Student: The target is a PAAR motif family protein from Pseudomonas: MTRNDQPAKPEAIYRLATQGSRTRKGGVIRQASAPLTIMLDDGQIVRVAQTGDDAEYPDGSRAHIISGAGTQGQLQEQAVALVGSALSNGDEIIDTPQNTALISKRQGVPMADDFLTSVG

The starting nanobody, numbered sequentially along its chain, is: QVQLQESGGGLVQAGGSLRLSCAASERTSSIFYMGWFRQGPGKEREFAAAIITRIDITYYADSVKGRFTISRDNDKNTVYLQMNSLKPDDTAVYYCAASKNTYDIQLNNEKEYDYWGQGTQVTVSS

Co-folded model of the target and the binder:
């Protein structure tokens, strides 16, 4: 009850998107602006992405991140982006170069209503 | 201003588990992130795990990833470190730390933490 050798598994895991994250339609987040950085296994430091940051495509076009962690991931004015965040062109972030920084959905604790919903 | 009180340390056999608690004297809305650092015998203090207190963004040192879980209970102004599969190398004084800084956050950098508890001893016997 109060002592449990095995913590409950989280209901879901959402990995933070960063510089270097990739989208389903071939975009890449080249510049990211959240006030949080992560050191990768090779020692490279990458910045966490947030709503409003752009994906860049091979044809030179851009789309911006329109959904993220909502108020649950708002570090300053914008919310951090996640694997699963939508882009303004209908694309979606599908990968991230890091696996240590994450948001967990806990059993019995609902995510905020604005979690992974599009911002205007 | 922020006072941090660790608890839950003790002696445990290798392979066992402990849960550390860190209670903060101020409401969690005034603390932006909290973390755990540890200092083993004859070693420098090192980062273990951190969490942003308003949201569940967590970060783990490679040496504890998969074995330790950080969590929070905002109603109690408390952060927890669940430590499983403990090894003798986990023997250390574990310090809770907190920061109100919201700019250019690097959760594993001890210089970013302004408030520190006094530490709780964890000893893992072989």
């Amino acid at each position: 009850m109060t002592r449990n050798d095995q913590p409950a598994k989280p209901e879901a895991i959402y990995r933070l998107a960063t510089q270097g994250s990739r989208t389903r339609k071939g975009g890449v987040i080249r510049q990211a602006s959240a006030p949080l950085t992560i050191m990768l296994d090779d020692g490279q430091i990458v910045r966490v992405a947030q709503t409003g940051d752009d994906a860049e495509y091979p044809d030179g076009s851009r789309a911006h991140i329109i959904s993220g962690a909502g108020t649950q991931g708002q570090l300053q004015e914008q919310a951090v982006a996640l694997v699963g965040s939508a882009l303004s062109n209908g694309d979606e972030i599908i990968d991230t170069p890091q696996n240590t920084a994450l948001i967990s959905k806990r059993q019995g604790v609902p995510m905020a209503d604005d979690f992974l919903t599009s911002v205007g | 201003q922020v006072q941090l009180q660790e608890s839950g340390g003790g002696l445990v056999q290798a392979g066992g588990s402990l849960r550390l608690s860190c209670a903060a004297s101020e409401r969690t809305s005034s603390i932006f992130y909290m973390g755990w650092f540890r200092q083993g015998p004859g070693k420098e203090r090192e980062f273990a795990a951190a969490i942003i207190t308003r949201i569940d963004i967590t970060y783990y040192a490679d040496s504890v990833k998969g074995r330790f879980t950080i969590s929070r209970d905002n109603d109690k102004n408390t952060v927890y470190l669940q430590m499983n599969s403990l090894k003798p190398d986990d023997t250390a004084v574990y310090y809770c730390a907190a920061s109100k800084n919201t700019y250019d956050i690097q959760l594993n950098n001890e210089k970013e933490y302004d408030y520190w508890g006094q530490g709780t001893q964890v000893t893992v016997s072989s």

All structures and binding effects here are predictions from scoring modelled interfaces, not measurements.

What do the binder mutations I57F in CDR2 and Q106P in CDR3 do?

Tutor: They make a poorer predicted binder, so the starting design remains the baseline. Ile57 nestles against the target's hydrophobic Leu16, Val80 and Ile103. Phenylalanine also reaches target Leu36 and Gly73, and Pro106 meets Met39 and Ile45. However, CDR3 loses hydrogen bonds to target Pro35 and Gln76, which may outweigh the added packing.

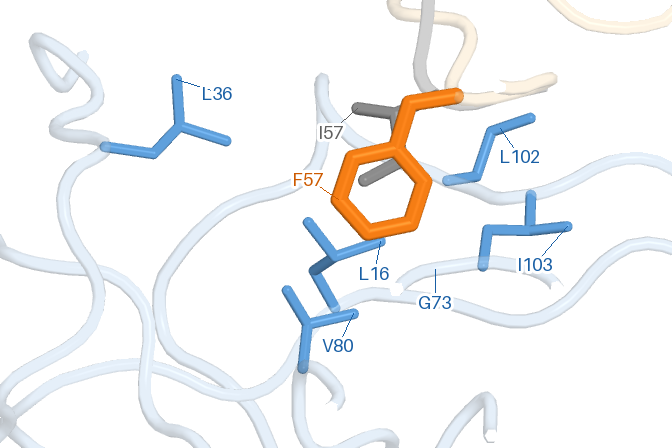
I57F near target Leu16, Val80 and Ile103, with the old side chain gray, the new one orange and target residues blue. Here and below, any dashes link polar atoms that lie close in one sampled model; the text counts only contacts that most of the models share.

Student: What about I52V with I55H, both in CDR2?

Tutor: Predicted affinity is about the same, and neither is kept. Valine preserves position 52's contact with target Leu75. His55 trades packing against target Gln72 and Leu75 for contact with Gln74, including a hydrogen bond to its backbone, apparently an even exchange.

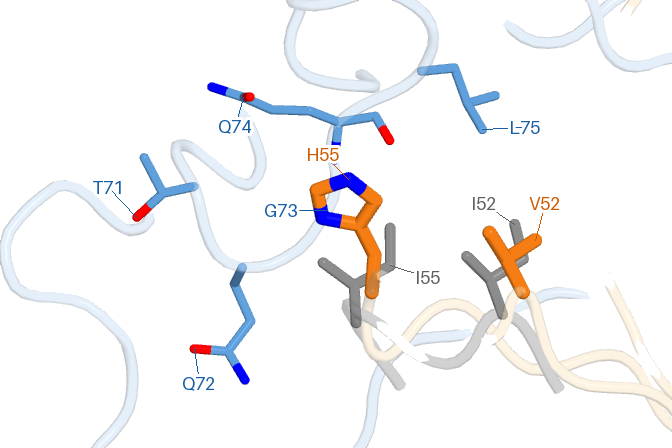
I52V and I55H beside target residues Thr71 to Leu75.

Student: And I57T together with T58S?

Tutor: That variant comes out far behind in the prediction, with no reliable placement on the target. Both side chains shrink, and position 57 turns polar opposite a hydrophobic patch, but the pair cannot tell us which change matters.

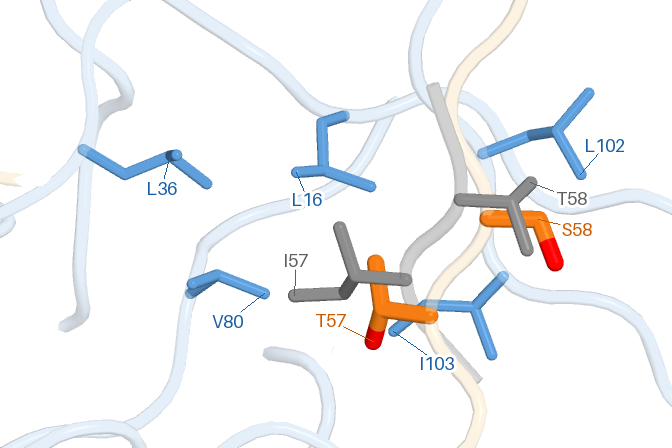
I57T and T58S with target Leu16, Val80, Leu102 and Ile103.

Student: How does I57F fare alone?

Tutor: It is inferior by the score. The ring keeps target Leu16 but exchanges Val80 and Ile103 for Leu36 and Ala101. Hydrophobicity seems insufficient here: a flat aromatic ring probably fits less well than branched isoleucine.

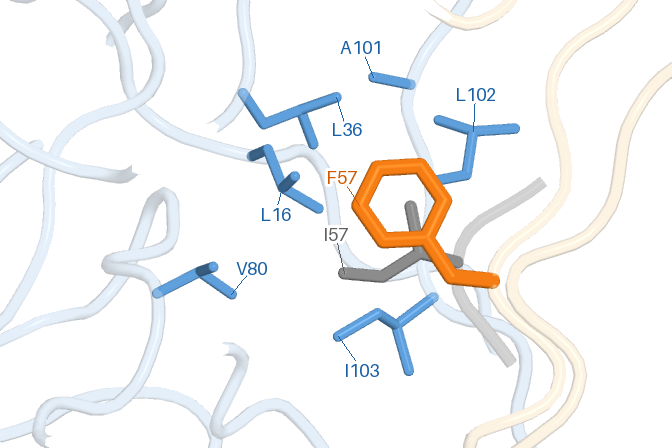
I57F among target Leu16, Leu36, Val80, Ala101 and Ile103.

Student: What does I55P do?

Tutor: It comes out level in the prediction, so the baseline stands. Proline rests against target Gly73 and Gln74, giving up Gln72 and Leu75, while hydrogen bonds appear elsewhere to target Thr37, Thr100 and Leu102. Position 55 seems to accept quite different shapes.

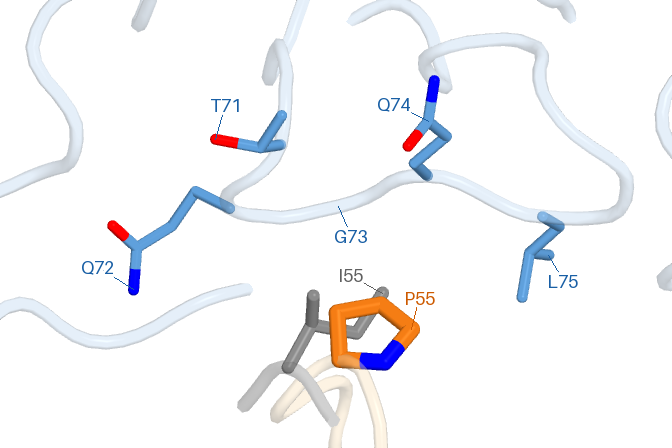
I55P beside target Gln72, Gly73, Gln74 and Leu75.

Student: And Y103F, in CDR3?

Tutor: Predicted affinity hardly moves, and the mutation is dropped. Binder Tyr103 only grazes target Pro35 and Gln76, and phenylalanine makes no lasting contact, so the hydroxyl probably contributes little.

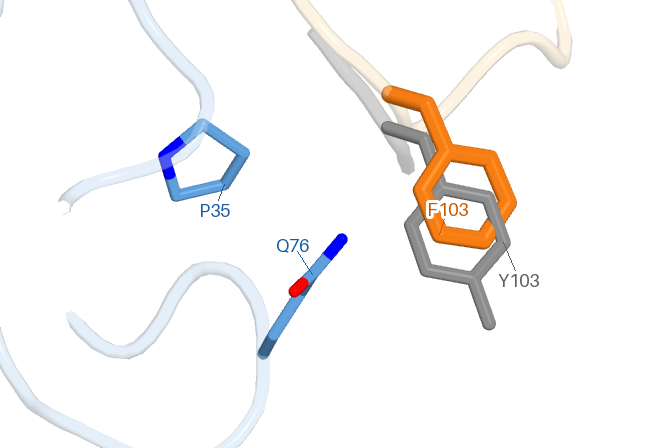
Y103F with target Pro35 and Gln76.

Student: What happens with I57T by itself?

Tutor: The modelled interface deteriorates sharply, leaving no trustworthy binding arrangement even without T58S. Threonine branches like isoleucine but is shorter and carries a hydroxyl, which is probably costly to bury among target Leu16, Val80 and Ile103.

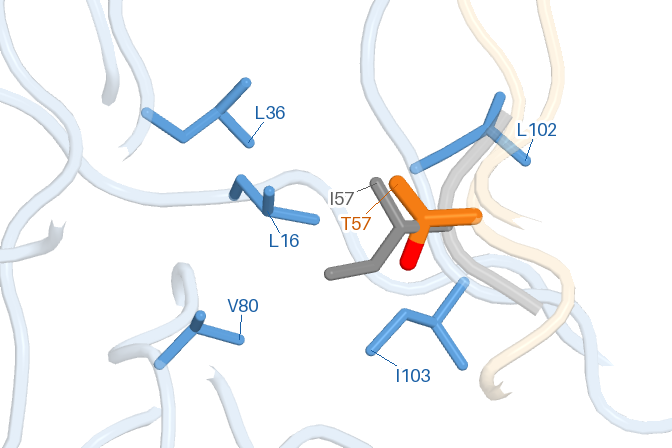
I57T with target Leu16, Leu36, Val80 and Ile103.

Student: And I57P?

Tutor: It is a far poorer predicted binder, again without a dependable docking position. Proline is nonpolar, but its short ring may fail to reach the patch that isoleucine covers, and it may distort the backbone beside binder Thr58's hydrogen bond to target Leu102.

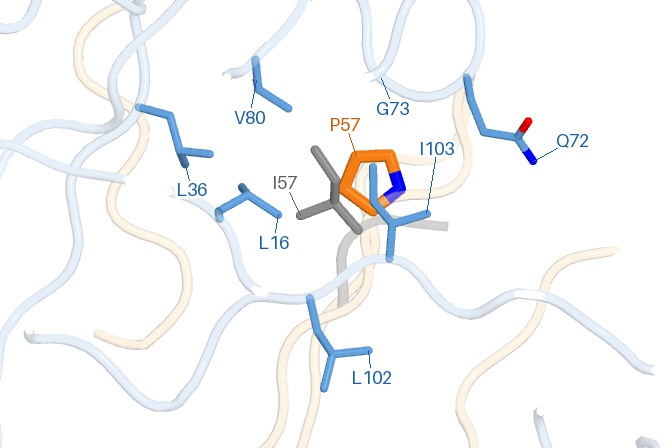
I57P with target Leu16, Val80, Leu102 and Ile103.

Student: How about I57R combined with D104S in CDR3?

Tutor: Predicted affinity decreases greatly, and the binder's placement is uncertain. Arginine brings a charge to the hydrophobic patch, while serine cannot make Asp104's salt bridge to target Arg47. The earlier variants cast suspicion on I57R, though this one does not separate the two.

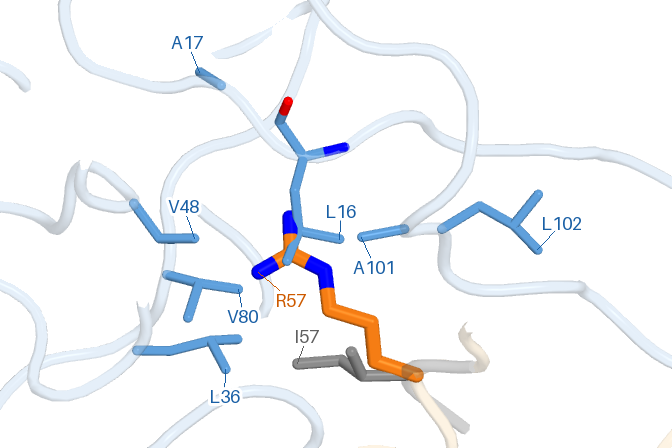
I57R, laid onto the earlier design's pose, with target Leu16, Leu36 and Val80.

Student: What comes of reversing a CDR2 charge with R54E?

Tutor: The variant ties with the baseline by the score and is not retained. Arg54's hydrogen bond to the backbone of target Gln74 disappears, and glutamate finds no regular partner. New hydrogen bonds from binder Thr58 and Tyr60 to target Leu102 and Thr100 may compensate.

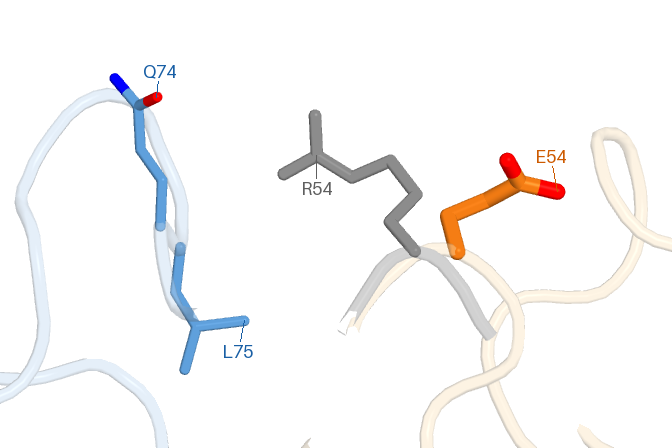
R54E near target Gln74 and Leu75.

Student: And I52E with Y59F, also in CDR2?

Tutor: The modelled interface is about as good as before, so the baseline holds. Glu52 still lies against target Leu75, presumably through its methylene groups. Position 59's ring shifts from target Ile38 and Thr100 to Leu36 and Ala101, staying in nonpolar company.

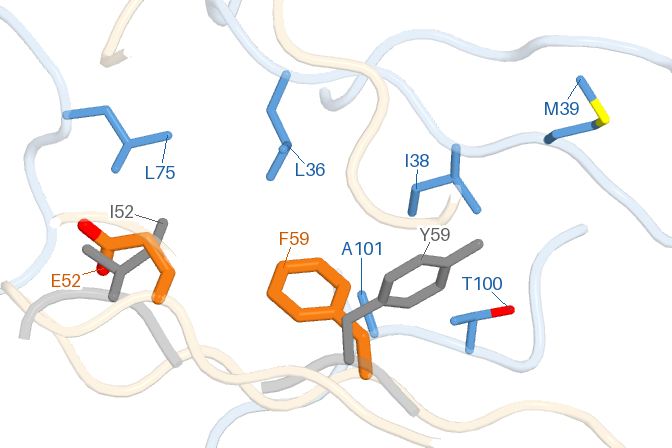
I52E and Y59F with target Leu36, Ile38, Leu75, Thr100 and Ala101.

Student: What do D56N and T58I do together?

Tutor: They give a better predicted binder, which becomes the baseline. Asp56 only brushes the target, whereas Asn56 hydrogen-bonds to both the backbone and side chain of target Ser104. Ile58 keeps threonine's backbone hydrogen bond with Leu102, on a target strand, and adds hydrophobic packing against that leucine. Binder Tyr60 also pairs its backbone with target Thr100. CDR2 appears to lie more snugly along the strand, though neither mutation can take sole credit.

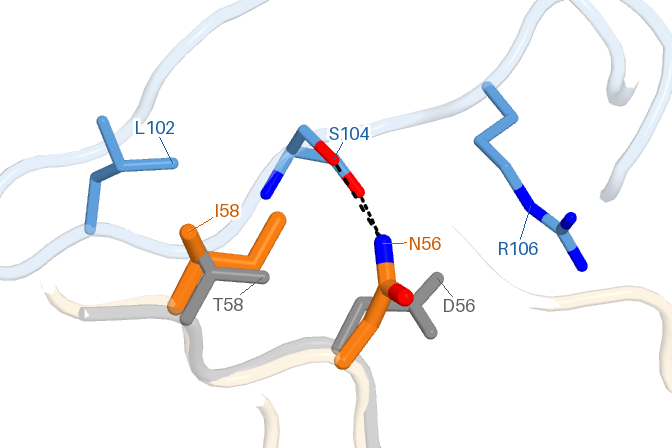
D56N and T58I beside target Leu102, Ser104 and Arg106.

Student: From that baseline, what about I57S and Y59D?

Tutor: The variant is far inferior by the score, and no convincing complex emerges. In the baseline, Ile57 touches target Leu75, Val80 and Ile103, while Tyr59 covers Ile38, Thr100 and Ala101. A small polar residue and a charged one probably leave these largely nonpolar surfaces poorly matched.

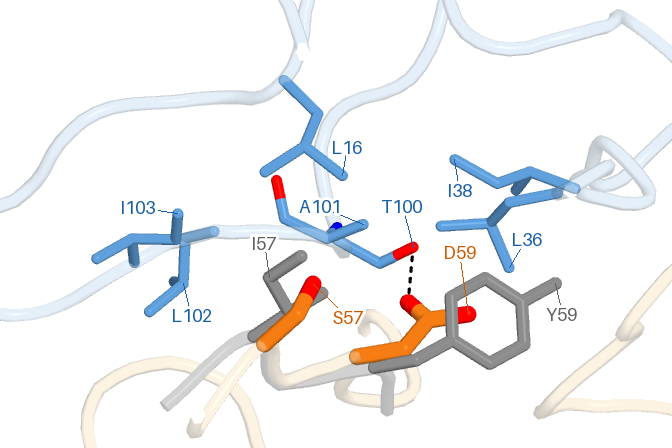
I57S and Y59D with target Leu16, Ile38, Thr100, Ala101 and Ile103.

Student: And D104S on its own?

Tutor: Predicted affinity increases, and D104S joins the baseline. The salt bridge to target Arg47 is gone, and serine only skims Pro35. Meanwhile binder Ile57 and Tyr59 gain contact with target Leu36, and Tyr59's hydrogen bond moves from the backbone of Met39 to that of Thr37. Perhaps losing the bridge lets the binder settle more favorably, even though Asn56 loses its bond to the side chain of target Ser104. This also points to arginine as the trouble in the earlier pairing with I57R.

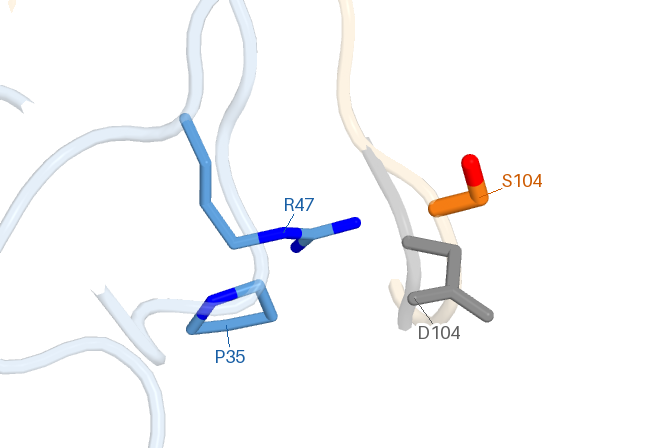
D104S with target Pro35 and Arg47.

Student: What does E112A, further along CDR3, do?

Tutor: It falls far behind in the prediction, so Glu112 stays. Neither side chain touches the target consistently, yet binder Ile57 and Tyr59 lose their hold on target Leu36. Direct contacts do not explain this; the glutamate may support the shape of CDR3.

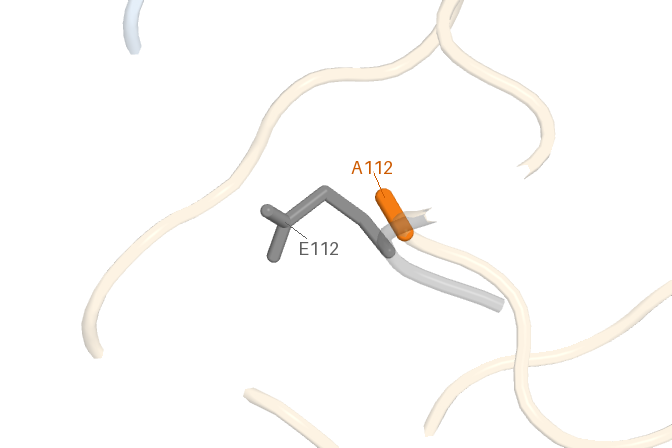
E112A, with no target residue close enough to be drawn.

Student: And I58T, which restores the original threonine?

Tutor: Predicted affinity decreases steeply, and Ile58 is retained. The backbone hydrogen bond with target Leu102 survives, but the packing against it goes. Binder Ile57 and Tyr59 also part from target Leu36. Because Asn56 is still present, this variant shows that Ile58 matters in its own right, probably by bracing CDR2 against the strand.

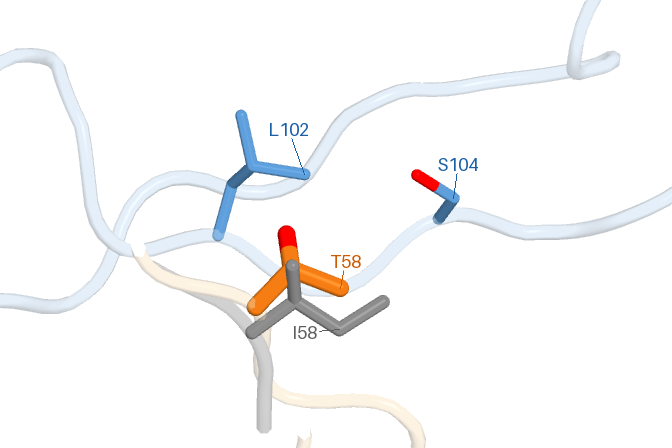
I58T beside target Leu102 and Ser104.

Student: What about I55V?

Tutor: The modelled interface improves, and the mutation is carried forward. Valine keeps contact with target Gln72 and Gly73, in a short helix, but releases Leu75, which binder Ile57 now reaches. Binder Asn56 settles against target Gln72 with a backbone hydrogen bond. Histidine and proline bring no gain at position 55, albeit on the earlier baseline, so the benefit may come from trimming the side chain while keeping its branching.

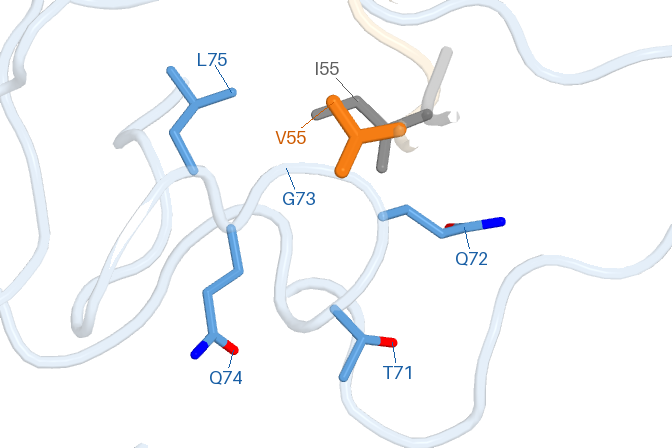
I55V beside target Gln72, Gly73 and Leu75.

Student: Which design is best overall?

Tutor: The one carrying I55V, D56N, T58I and D104S, a far better predicted binder than the start: QVQLQESGGGLVQAGGSLRLSCAASERTSSIFYMGWFRQGPGKEREFAAAIITRVNIIYYADSVKGRFTISRDNDKNTVYLQMNSLKPDDTAVYYCAASKNTYSIQLNNEKEYDYWGQGTQVTVSS

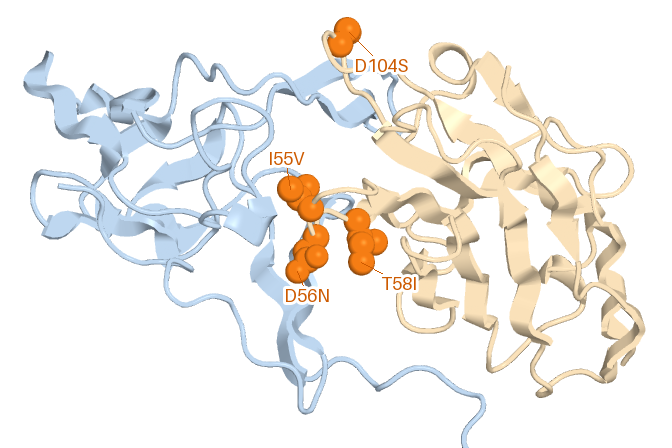
The whole final complex, with the target pale blue, the binder pale orange and the side chains that differ from the start as orange spheres.

Student: What does this target want from a binder?

Tutor: The predictions favor a CDR2 that combines backbone pairing with well-fitted hydrophobic side chains. At its center, Ile57 sits among target Leu36, Gly73, Leu75, Val80 and Ile103. Ile58 lies against target Leu102, and an aromatic ring at 59 covers Leu36, Ile38, Thr100 and Ala101. The backbones of binder Asn56, Ile58 and Tyr60 bond to target Gln72, Leu102 and Thr100, respectively. Compact valine is preferred at 55, while 52, 54 and 103 tolerate the substitutions tried.

In CDR3, Ile105 pairs with the backbone of target Pro35 and Thr37, and binder Gln106, Asn108 and Asn109 gather around target Met39. The predictions prefer small, neutral serine at 104 to the salt-bridging aspartate. They disfavor polar, charged, aromatic or proline replacements at 57, threonine at 58, and alanine in place of Glu112, even though that residue has no stable contact with the target.